The target is a VOC domain-containing protein from Actinomycetes.

Target sequence: MTTSAMPPDVSGFGRVTQIAWVTDDLDATEAMLSAVFGVKKWTRIPDVHFGPETCTYRGAPADFTATIALSYLDDMQLELILPVSGTSIYTEFLERNSAGLHHVCVEPPDLDVALDHATSQGMEVVQDGVMPGGMRFAYLSAPAAALPYMELVFVPPEIRAFYDYIKNEQA

Starting nanobody, numbered sequentially along the chain: DVQLQESGGGLVQAGGSLRLSCAASGSVSSFTAMGWWRQAPGKEREFVARITRDGDIKLADSVKGRFTISIDSAENTLALQMNRLKPEDTAVYYCFALGNFFYWGQGTQVTVSS

Predicted complex (target, then binder):
Amino acid sequence: MTTSAMPPDVSGFGRVTQIAWVTDDLDATEAMLSAVFGVKKWTRIPDVHFGPETCTYRGAPADFTATIALSYLDDMQLELILPVSGTSIYTEFLERNSAGLHHVCVEPPDLDVALDHATSQGMEVVQDGVMPGGMRFAYLSAPAAALPYMELVFVPPEIRAFYDYIKNEQA
Amino acid sequence: DVQLQESGGGLVQAGGSLRLSCAASGSVSSFTAMGWWRQAPGKEREFVARITRDGDIKLADSVKGRFTISIDSAENTLALQMNRLKPEDTAVYYCFALGNFFYWGQGTQVTVSS
Repeated sequence: MTTSAMPPDVSGFGRVTQIAWVTDDLDATEAMLSAVFGVKKWTRIPDVHFGPETCTYRGAPADFTATIALSYLDDMQLELILPVSGTSIYTEFLERNSAGLHHVCVEPPDLDVALDHATSQGMEVVQDGVMPGGMRFAYLSAPAAALPYMELVFVPPEIRAFYDYIKNEQA
Repeated sequence: DVQLQESGGGLVQAGGSLRLSCAASGSVSSFTAMGWWRQAPGKEREFVARITRDGDIKLADSVKGRFTISIDSAENTLALQMNRLKPEDTAVYYCFALGNFFYWGQGTQVTVSS
């Protein structure tokens, strides 16, 4: 006789670790957020390519490029995304809005379990992939619930070290 | 894509010196910054030093006055000169480079005996 397993502890999604903006003017957005939050330095990663071998956009192979700027307010990562080329949920956002707040990010202890749970609750993965260094990301949308995008990530040790470097540059 | 290879680790007595080198497969002039982290067993990674393309240097407080970081553009290497070593400096030392992405080397062991 087997008993039903207890449901997974979905409180294990973790805390919000990142707040992110999409912008069409990276310099202006950096300057405003620096003034508002008091952050002193942004690290830019220009021309990050999200290619068709490892990334997906709305069910199809992705092929887009963005410049990403990262900073920290204490333990909260601030991310700015400037689309450079190709179609993405970032270009969709700018077509419908001014530059603005785009998503929040969490780092669940088990990304696949968290994704399975979120999709079972009616959320849809609209953009996902694997980046150099083994970082995994997935953007979830729930338009019927009028929620912003939520990003779920797995951050391997190499990428964590990079984030620690960025955070250290604020000191 | 980018390959980083550390060398120069080893066993040294306290008070001694070691020089670590990091060879890069890409041009060192193309990176925004290069540097060193270290990790002792059971401890969190610890920042050691970094140098930017413009020559700006940052050192951890624990190594100021003892460690020197430099780039040799002719040999396309990053170096860390470690003087007056202490047992607390025992760790695996990792080279890193920031370019289009953040790259790590495989690490080199430094062991400082008392």

All structures and outcomes here are computed rather than measured, with each effect judged by comparing predicted interfaces.

## Mutant 1: Arg50His/Asn100Ile

The binder's Arg50, in CDR2, packs against target Tyr165 and forms a salt bridge with Glu169, but lies near the like-charged Lys41. Its Asn100, in CDR3, grazes target Ile45 and Pro46. Predicted binding is greatly weakened relative to the incumbent, the best design so far, which here is the starting nanobody. No reliable pose emerges, so the two effects cannot be separated.

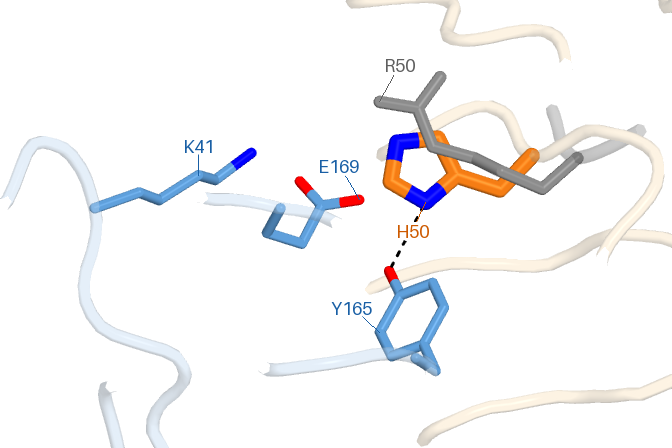
Arg50His near target Lys41, Tyr165 and Glu169, with the old side chain gray, the new one orange and target residues blue. Here and below, any dashes link polar atoms that lie close in one sampled model; the discussion ignores those that don't recur across predictions.

## Mutant 2: Leu98Ser/Phe102Tyr

Both original CDR3 residues rest against Phe162 and Tyr165 on a target helix. The mutant's modelled association is strongly disfavored relative to the incumbent, and it finds no convincing pose. Serine is small and polar, so it may be a poor replacement for leucine against two aromatic rings.

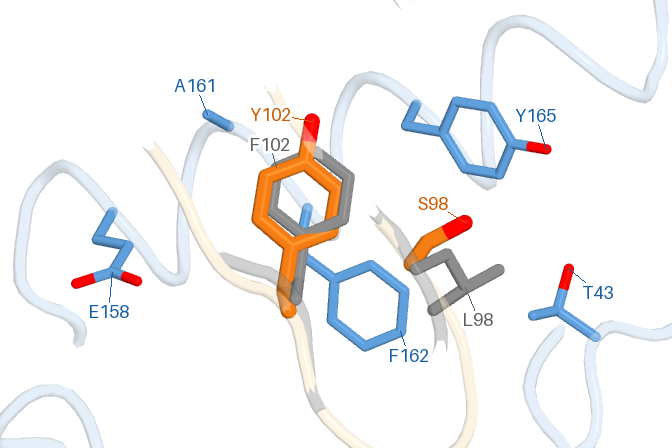
Leu98Ser/Phe102Tyr laid onto the earlier pose, near target Thr43, Phe162 and Tyr165.

## Mutant 3: Arg53Ser/Phe102Tyr

The binder's Arg53, in CDR2, makes no stable target contact, while Phe102 lies against target Phe162 and Tyr165. The predicted effect on binding is favorable, and this mutant becomes the incumbent.

Ser53 also lacks steady contacts. Tyr102 now meets target Ile159 and Phe162, and the binder's Phe96 gains packing on Phe162, although its Arg45 loses a salt bridge to target Asp164. Better cover of the hydrophobic helix face may explain the gain. Since tyrosine is tolerated here, Leu98Ser is the likelier problem in mutant 2.

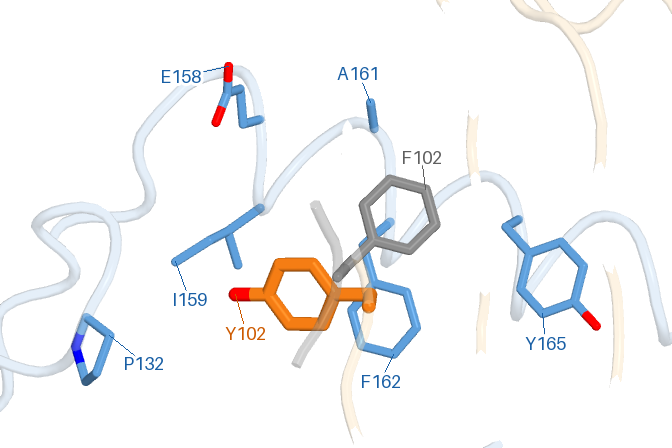
Phe102Tyr beside target Ile159, Phe162 and Tyr165.

## Mutant 4: Asn100Ser/Tyr102Phe

In the incumbent, Asn100 packs against target Pro46, and Tyr102 against target Ile159 and Phe162. These substitutions are predicted to make the binder bind worse. Ser100 only brushes target Ile45, while Phe102 trades target Ile159 for Ala161 and Tyr165. The binder's Phe96 also loses target Phe162, suggesting that the loop sits less snugly.

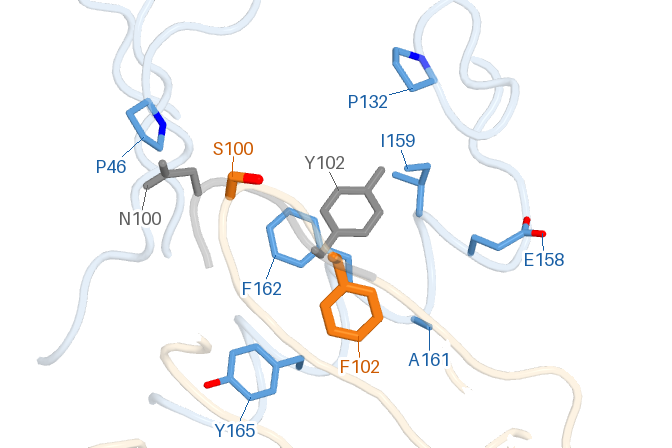
Asn100Ser/Tyr102Phe near target Pro46, Ile159, Ala161, Phe162 and Tyr165.

## Mutant 5: Thr32Ser/Tyr102Phe

Thr32, in the binder's CDR1, has no consistent target contact, and Tyr102 touches target Ile159 and Phe162. This mutant shows reduced binding in the prediction. Ser32 gains nothing, and Phe102 keeps only target Phe162. Two reversions with different partners now point toward tyrosine at 102, though neither tests it alone.

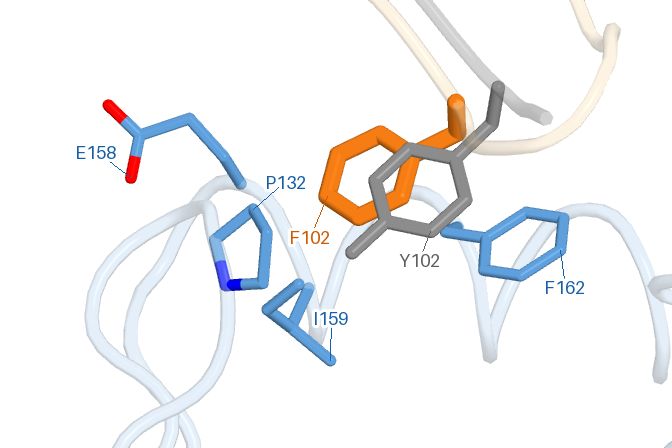
Tyr102Phe beside target Ile159 and Phe162.

## Mutant 6: Arg50Tyr/Asn100Glu

The binder's Arg50 pairs with target Glu169 near Lys41, and its Asn100 rests on target Pro46. With these substitutions in place, the binder is expected to roughly match the incumbent, which stays.

Tyr50 packs against target Tyr165, Asn168 and Glu169 and hydrogen-bonds to Glu169, while Glu100 makes only glancing contacts. The binder's Lys58 takes up a salt bridge with that same glutamate. Position 50 apparently need not be positive.

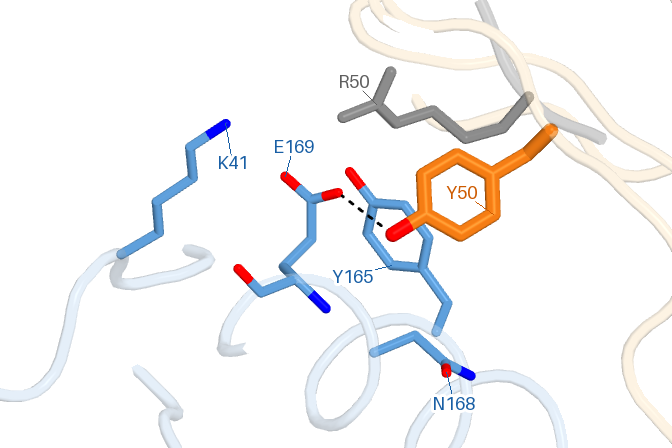
Arg50Tyr among target Lys41, Tyr165, Asn168 and Glu169.

## Mutant 7: Arg50Ser/Tyr102Arg

Here the binder gives up Arg50's salt bridge to target Glu169 and Tyr102's packing on target Ile159 and Phe162. Predicted binding is much weaker than the incumbent's, with no dependable pose. Arg102 is a reasonable suspect, since burying a charge against nonpolar side chains is costly, but Ser50 may contribute.

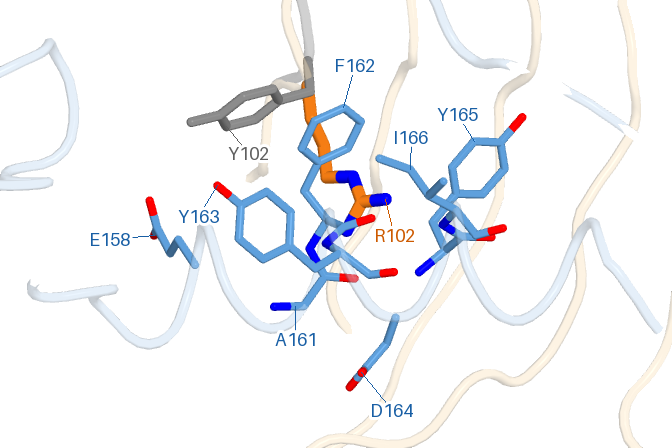
Tyr102Arg laid onto the earlier pose, near target Glu158, Phe162 and Tyr165.

## Mutant 8: Ala33Val/Phe101Trp

Ala33, in CDR1, touches target Tyr165, while Phe101, in CDR3, only skims target Ile45. Modelled association is favored over the incumbent, and both substitutions are carried forward.

The pose shifts. Val33 has no steady contact, but Trp101 packs against target Val48, Met131, Pro132, Met135 and Ile159 and hydrogen-bonds to the Pro132 backbone. Tryptophan offers both a broad nonpolar surface and a ring NH donor, so it plausibly drives the gain. In this pose the binder's Tyr102 also reaches target Ile45 and Tyr163.

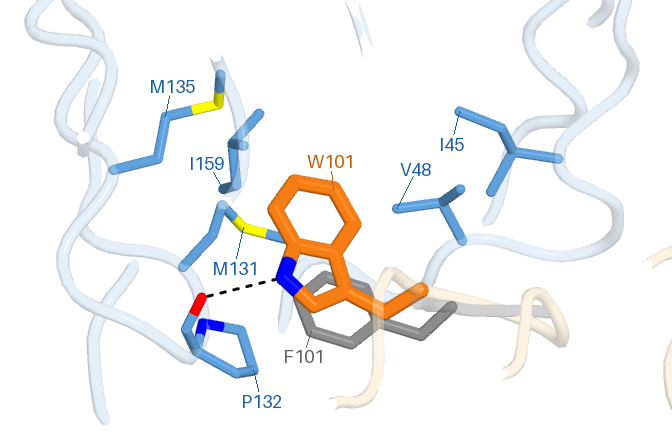
Phe101Trp near target Val48, Met131, Pro132, Met135 and Ile159, with the old binder laid onto the new pose.

## Mutant 9: Gly99Ile/Tyr102Arg

The binder's Gly99 lightly touches target Ile45 and Pro46. Its Tyr102 packs against target Ile45, Ile159, Phe162 and Tyr163, hydrogen-bonding to the last. The computed effect on binding is highly unfavorable, and no credible pose is found. Arginine again seems ill suited to this hydrophobic site, and replacing a flexible glycine with a branched residue could also strain CDR3.

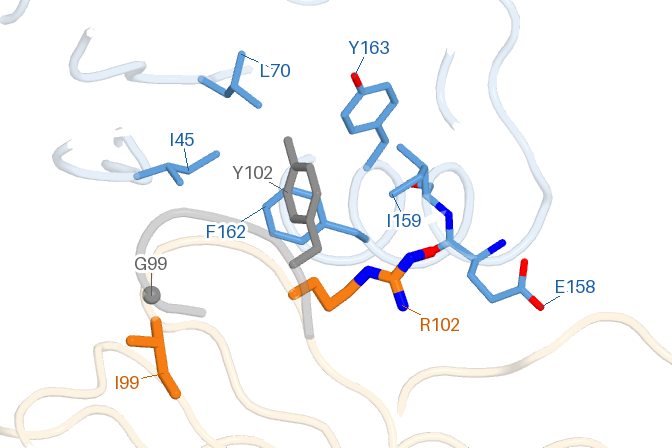
Gly99Ile/Tyr102Arg near target Ile45, Ile159, Phe162 and Tyr163.

## Mutant 10: Phe96Val/Asn100Ile

Phe96, in CDR3, lies against target Phe162, and Asn100 skirts target residues Ile45 to Val48. The pair is predicted to make the nanobody bind far worse. Val96 loses steady contact, perhaps because it is too short to reach, and Ile100 finds no firm packing in return.

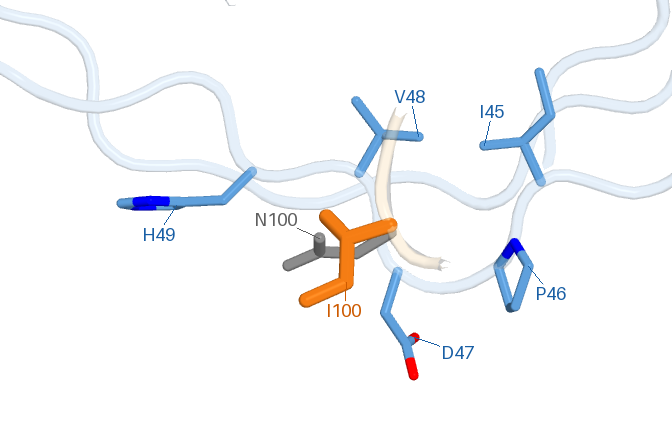
Asn100Ile alongside target Ile45, Pro46, Asp47, Val48 and His49.

## Mutant 11: Phe96Asp/Tyr102Ile

Both original residues contact target Phe162, and Tyr102 also reaches target Ile45, Ile159 and Tyr163. The mutant shows sharply reduced binding in the model. Asp96 makes no lasting contact, and Ile102 retains only target Phe162. A carboxylate is probably unwelcome beside that ring, and isoleucine appears unable to span the space that tyrosine fills.

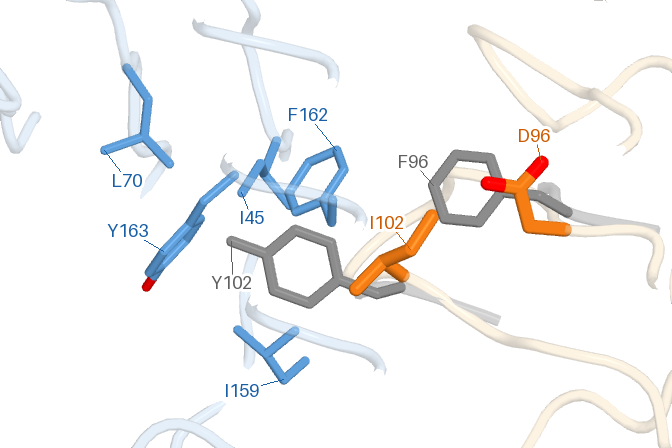
Phe96Asp/Tyr102Ile near target Ile45, Ile159, Phe162 and Tyr163.

## Mutant 12: Thr32Asn/Leu98Lys

The binder's Thr32 brushes target Arg44 and Pro46, while its Leu98 packs against target Ile45 and Phe162. Carrying these substitutions, the binder is predicted to fall far short of the incumbent, and its pose is unresolved. Together with mutant 2, this suggests that position 98 needs a nonpolar side chain, although each change there had a partner.

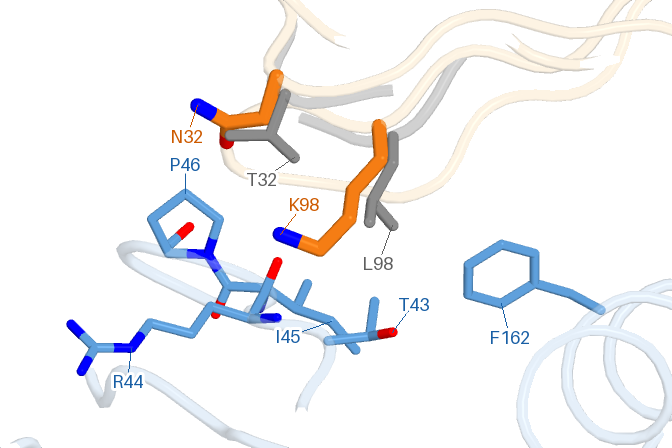
Thr32Asn/Leu98Lys laid onto the earlier pose, near target Arg44, Ile45, Pro46 and Phe162.

## Mutant 13: Phe96Asn/Tyr102Phe

The binder's Phe96 rests on target Phe162, and its Tyr102 adds a hydrogen bond with target Tyr163 to its hydrophobic packing. Computed binding is weakened relative to the incumbent. Asn96 still touches target Phe162, and Phe102 keeps its packing partners but cannot make the hydrogen bond. Either the missing hydroxyl or a polar amide against the target's ring could account for the decline.

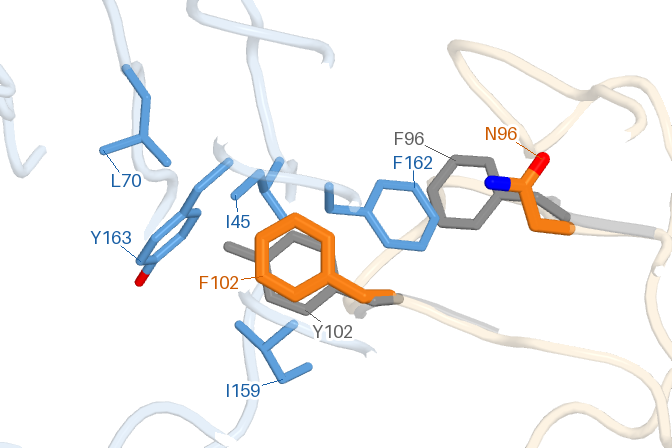
Phe96Asn/Tyr102Phe near target Ile45, Ile159, Phe162 and Tyr163.

## Mutant 14: Thr32Ser/Tyr102His

Thr32 grazes target Arg44 and Pro46, and Tyr102 sits among target Ile45, Ile159, Phe162 and Tyr163. Predicted association is disfavored relative to the incumbent. Ser32 has no steady contact, and His102 holds only target Phe162. The smaller, more polar ring probably fills this site poorly.

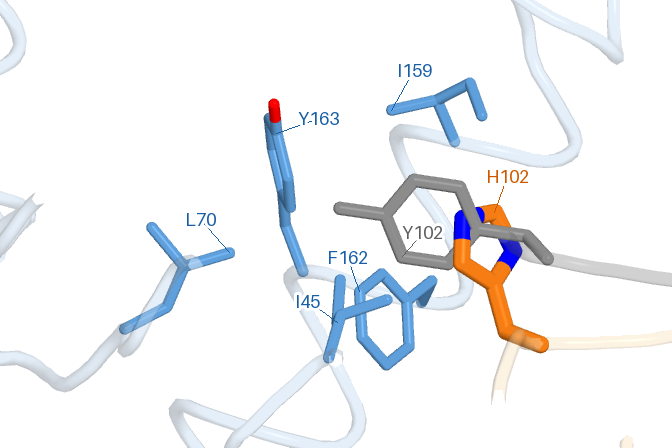
Tyr102His among target Ile45, Ile159, Phe162 and Tyr163.

## Mutant 15: Arg50Trp/Asn100Met

The binder's Arg50 now packs against and hydrogen-bonds to target Tyr165, while still pairing with Glu169 near Lys41. Its Asn100 lightly touches target Ile45 to Val48. The expected effect on binding is severely unfavorable, and no trustworthy pose remains. Tryptophan may crowd target Tyr165, but tyrosine was tolerated at 50 in an earlier design, so bulk alone is an uncertain explanation.

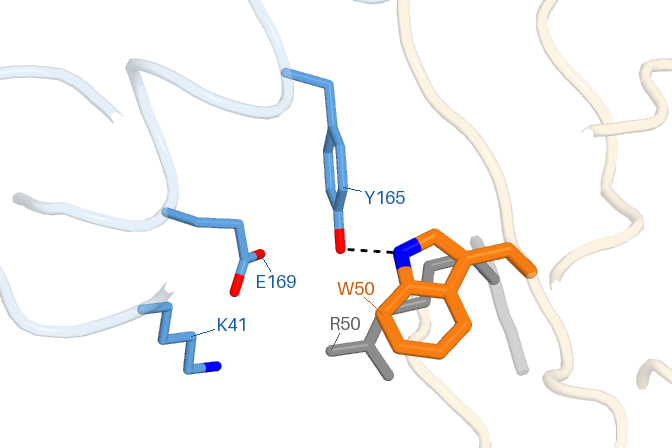
Arg50Trp near target Lys41, Tyr165 and Glu169.

## Mutant 16: Gly99Leu/Asn100Asp

Both original CDR3 residues skim the target around Ile45 and Pro46. The substitutions make the binder bind much worse in the prediction. The new side chains also make only light contact, while the binder's Tyr102 loses its hydrogen bond to target Tyr163 and its Trp37 leaves target Phe162. Local contacts do not explain so large a drop, which may instead reflect an altered loop shape.

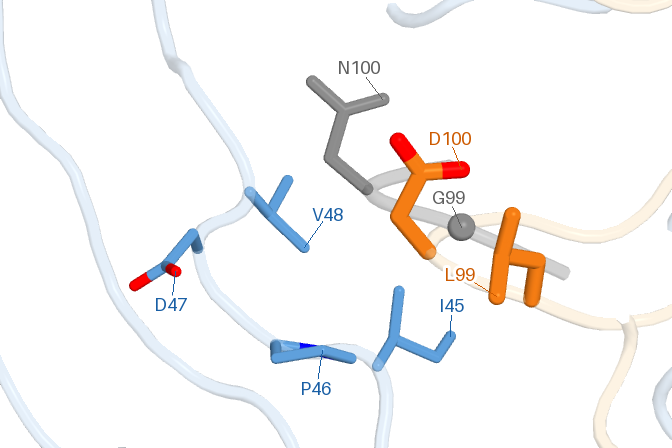
Gly99Leu/Asn100Asp alongside target Ile45, Pro46, Asp47 and Val48.

## Mutant 17: Asn100Ser/Trp101Asn

The binder's Asn100 touches the target only lightly, whereas its Trp101 contacts target Val48, Met131, Pro132, Met135 and Ile159. This mutant shows greatly reduced predicted binding. The pose shifts, Ser100 stays peripheral and Asn101 merely grazes target Ile45. The loss of that whole hydrophobic cluster supports reading Trp101 as an anchor.

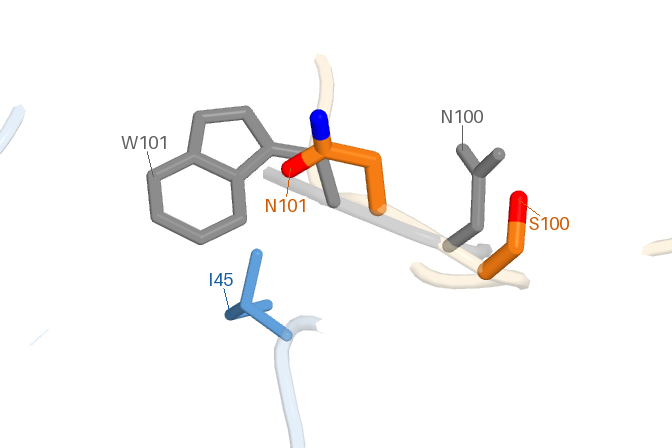
Asn100Ser/Trp101Asn near target Ile45, with the old binder laid onto the new pose.

## Mutant 18: Arg50Ala/Phe96Leu

The binder's Arg50 engages target Tyr165 and Glu169 close to Lys41, and its Phe96 packs against target Phe162. With these substitutions, the binder is predicted to outperform the incumbent and replaces it.

Ala50 still touches target Tyr165, and Leu96 keeps target Phe162. The binder's Val33 now packs against both rings, and its Thr32 hydrogen-bonds to the target's Arg44 backbone. Smaller side chains may let CDR1 settle closer, and removing arginine may relieve repulsion from target Lys41. The gain comes despite losing Arg50's salt bridge and Tyr102's hydrogen bond, so neither seems essential.

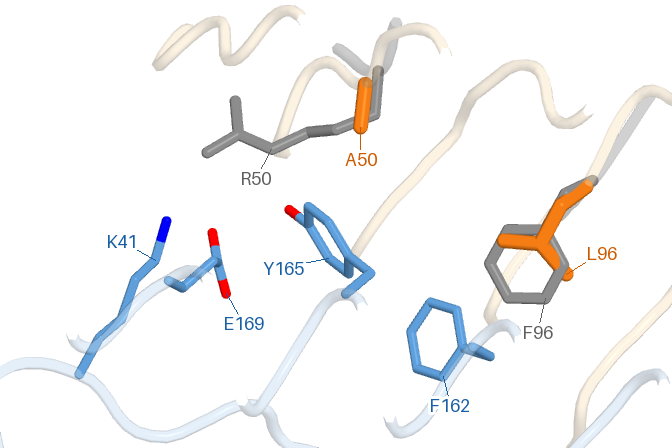
Arg50Ala/Phe96Leu near target Lys41, Phe162, Tyr165 and Glu169.

## What this target wants

The best design overall is mutant 18, which carries Ala33Val/Arg50Ala/Arg53Ser/Phe96Leu/Phe101Trp/Phe102Tyr. Its interface is modelled with confidence, and its predicted binding is far better than the starting nanobody's.

Final sequence: DVQLQESGGGLVQAGGSLRLSCAASGSVSSFTVMGWWRQAPGKEREFVAAITSDGDIKLADSVKGRFTISIDSAENTLALQMNRLKPEDTAVYYCLALGNWYYWGQGTQVTVSS

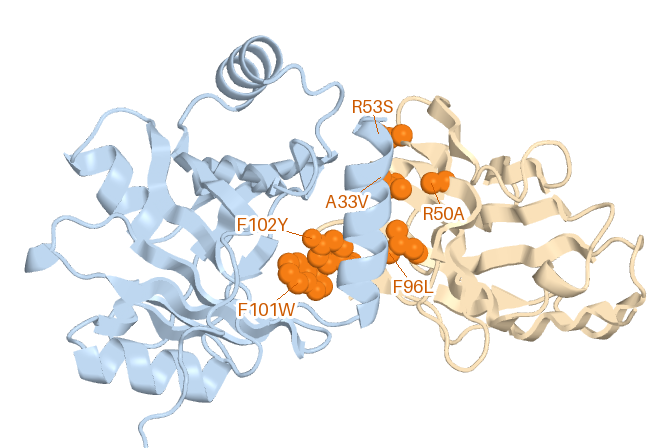
The final complex, with the target pale blue, the binder pale orange and side chains that differ from the start as orange spheres.

The predictions favor close, mostly nonpolar packing around target Phe162 and Tyr165. The binder supplies it through Val33, Ala50, Leu96 and Leu98, together with framework residues Trp37 and Phe47. Its Arg45 and Trp104 extend the contact to target Ala161 and Glu158.

In CDR3, the predictions favor tryptophan at 101, against the target's Met131, Pro132 and Met135 patch, and tyrosine at 102, among target Ile45, Ile159, Phe162 and Tyr163. Position 96 appears to suit leucine or phenylalanine, and position 98 leucine. Position 50 needs no charge, and alanine serves well beside Leu96. Thr32, Gly99 and Asn100 are worth keeping, as no mutant changing them improved the prediction.

The substitutions to avoid are charged or small polar residues at binder positions 96, 98, 101 and 102, and bulky ones at 99. Because substitutions always came in pairs, each preference is an inference rather than an isolated effect.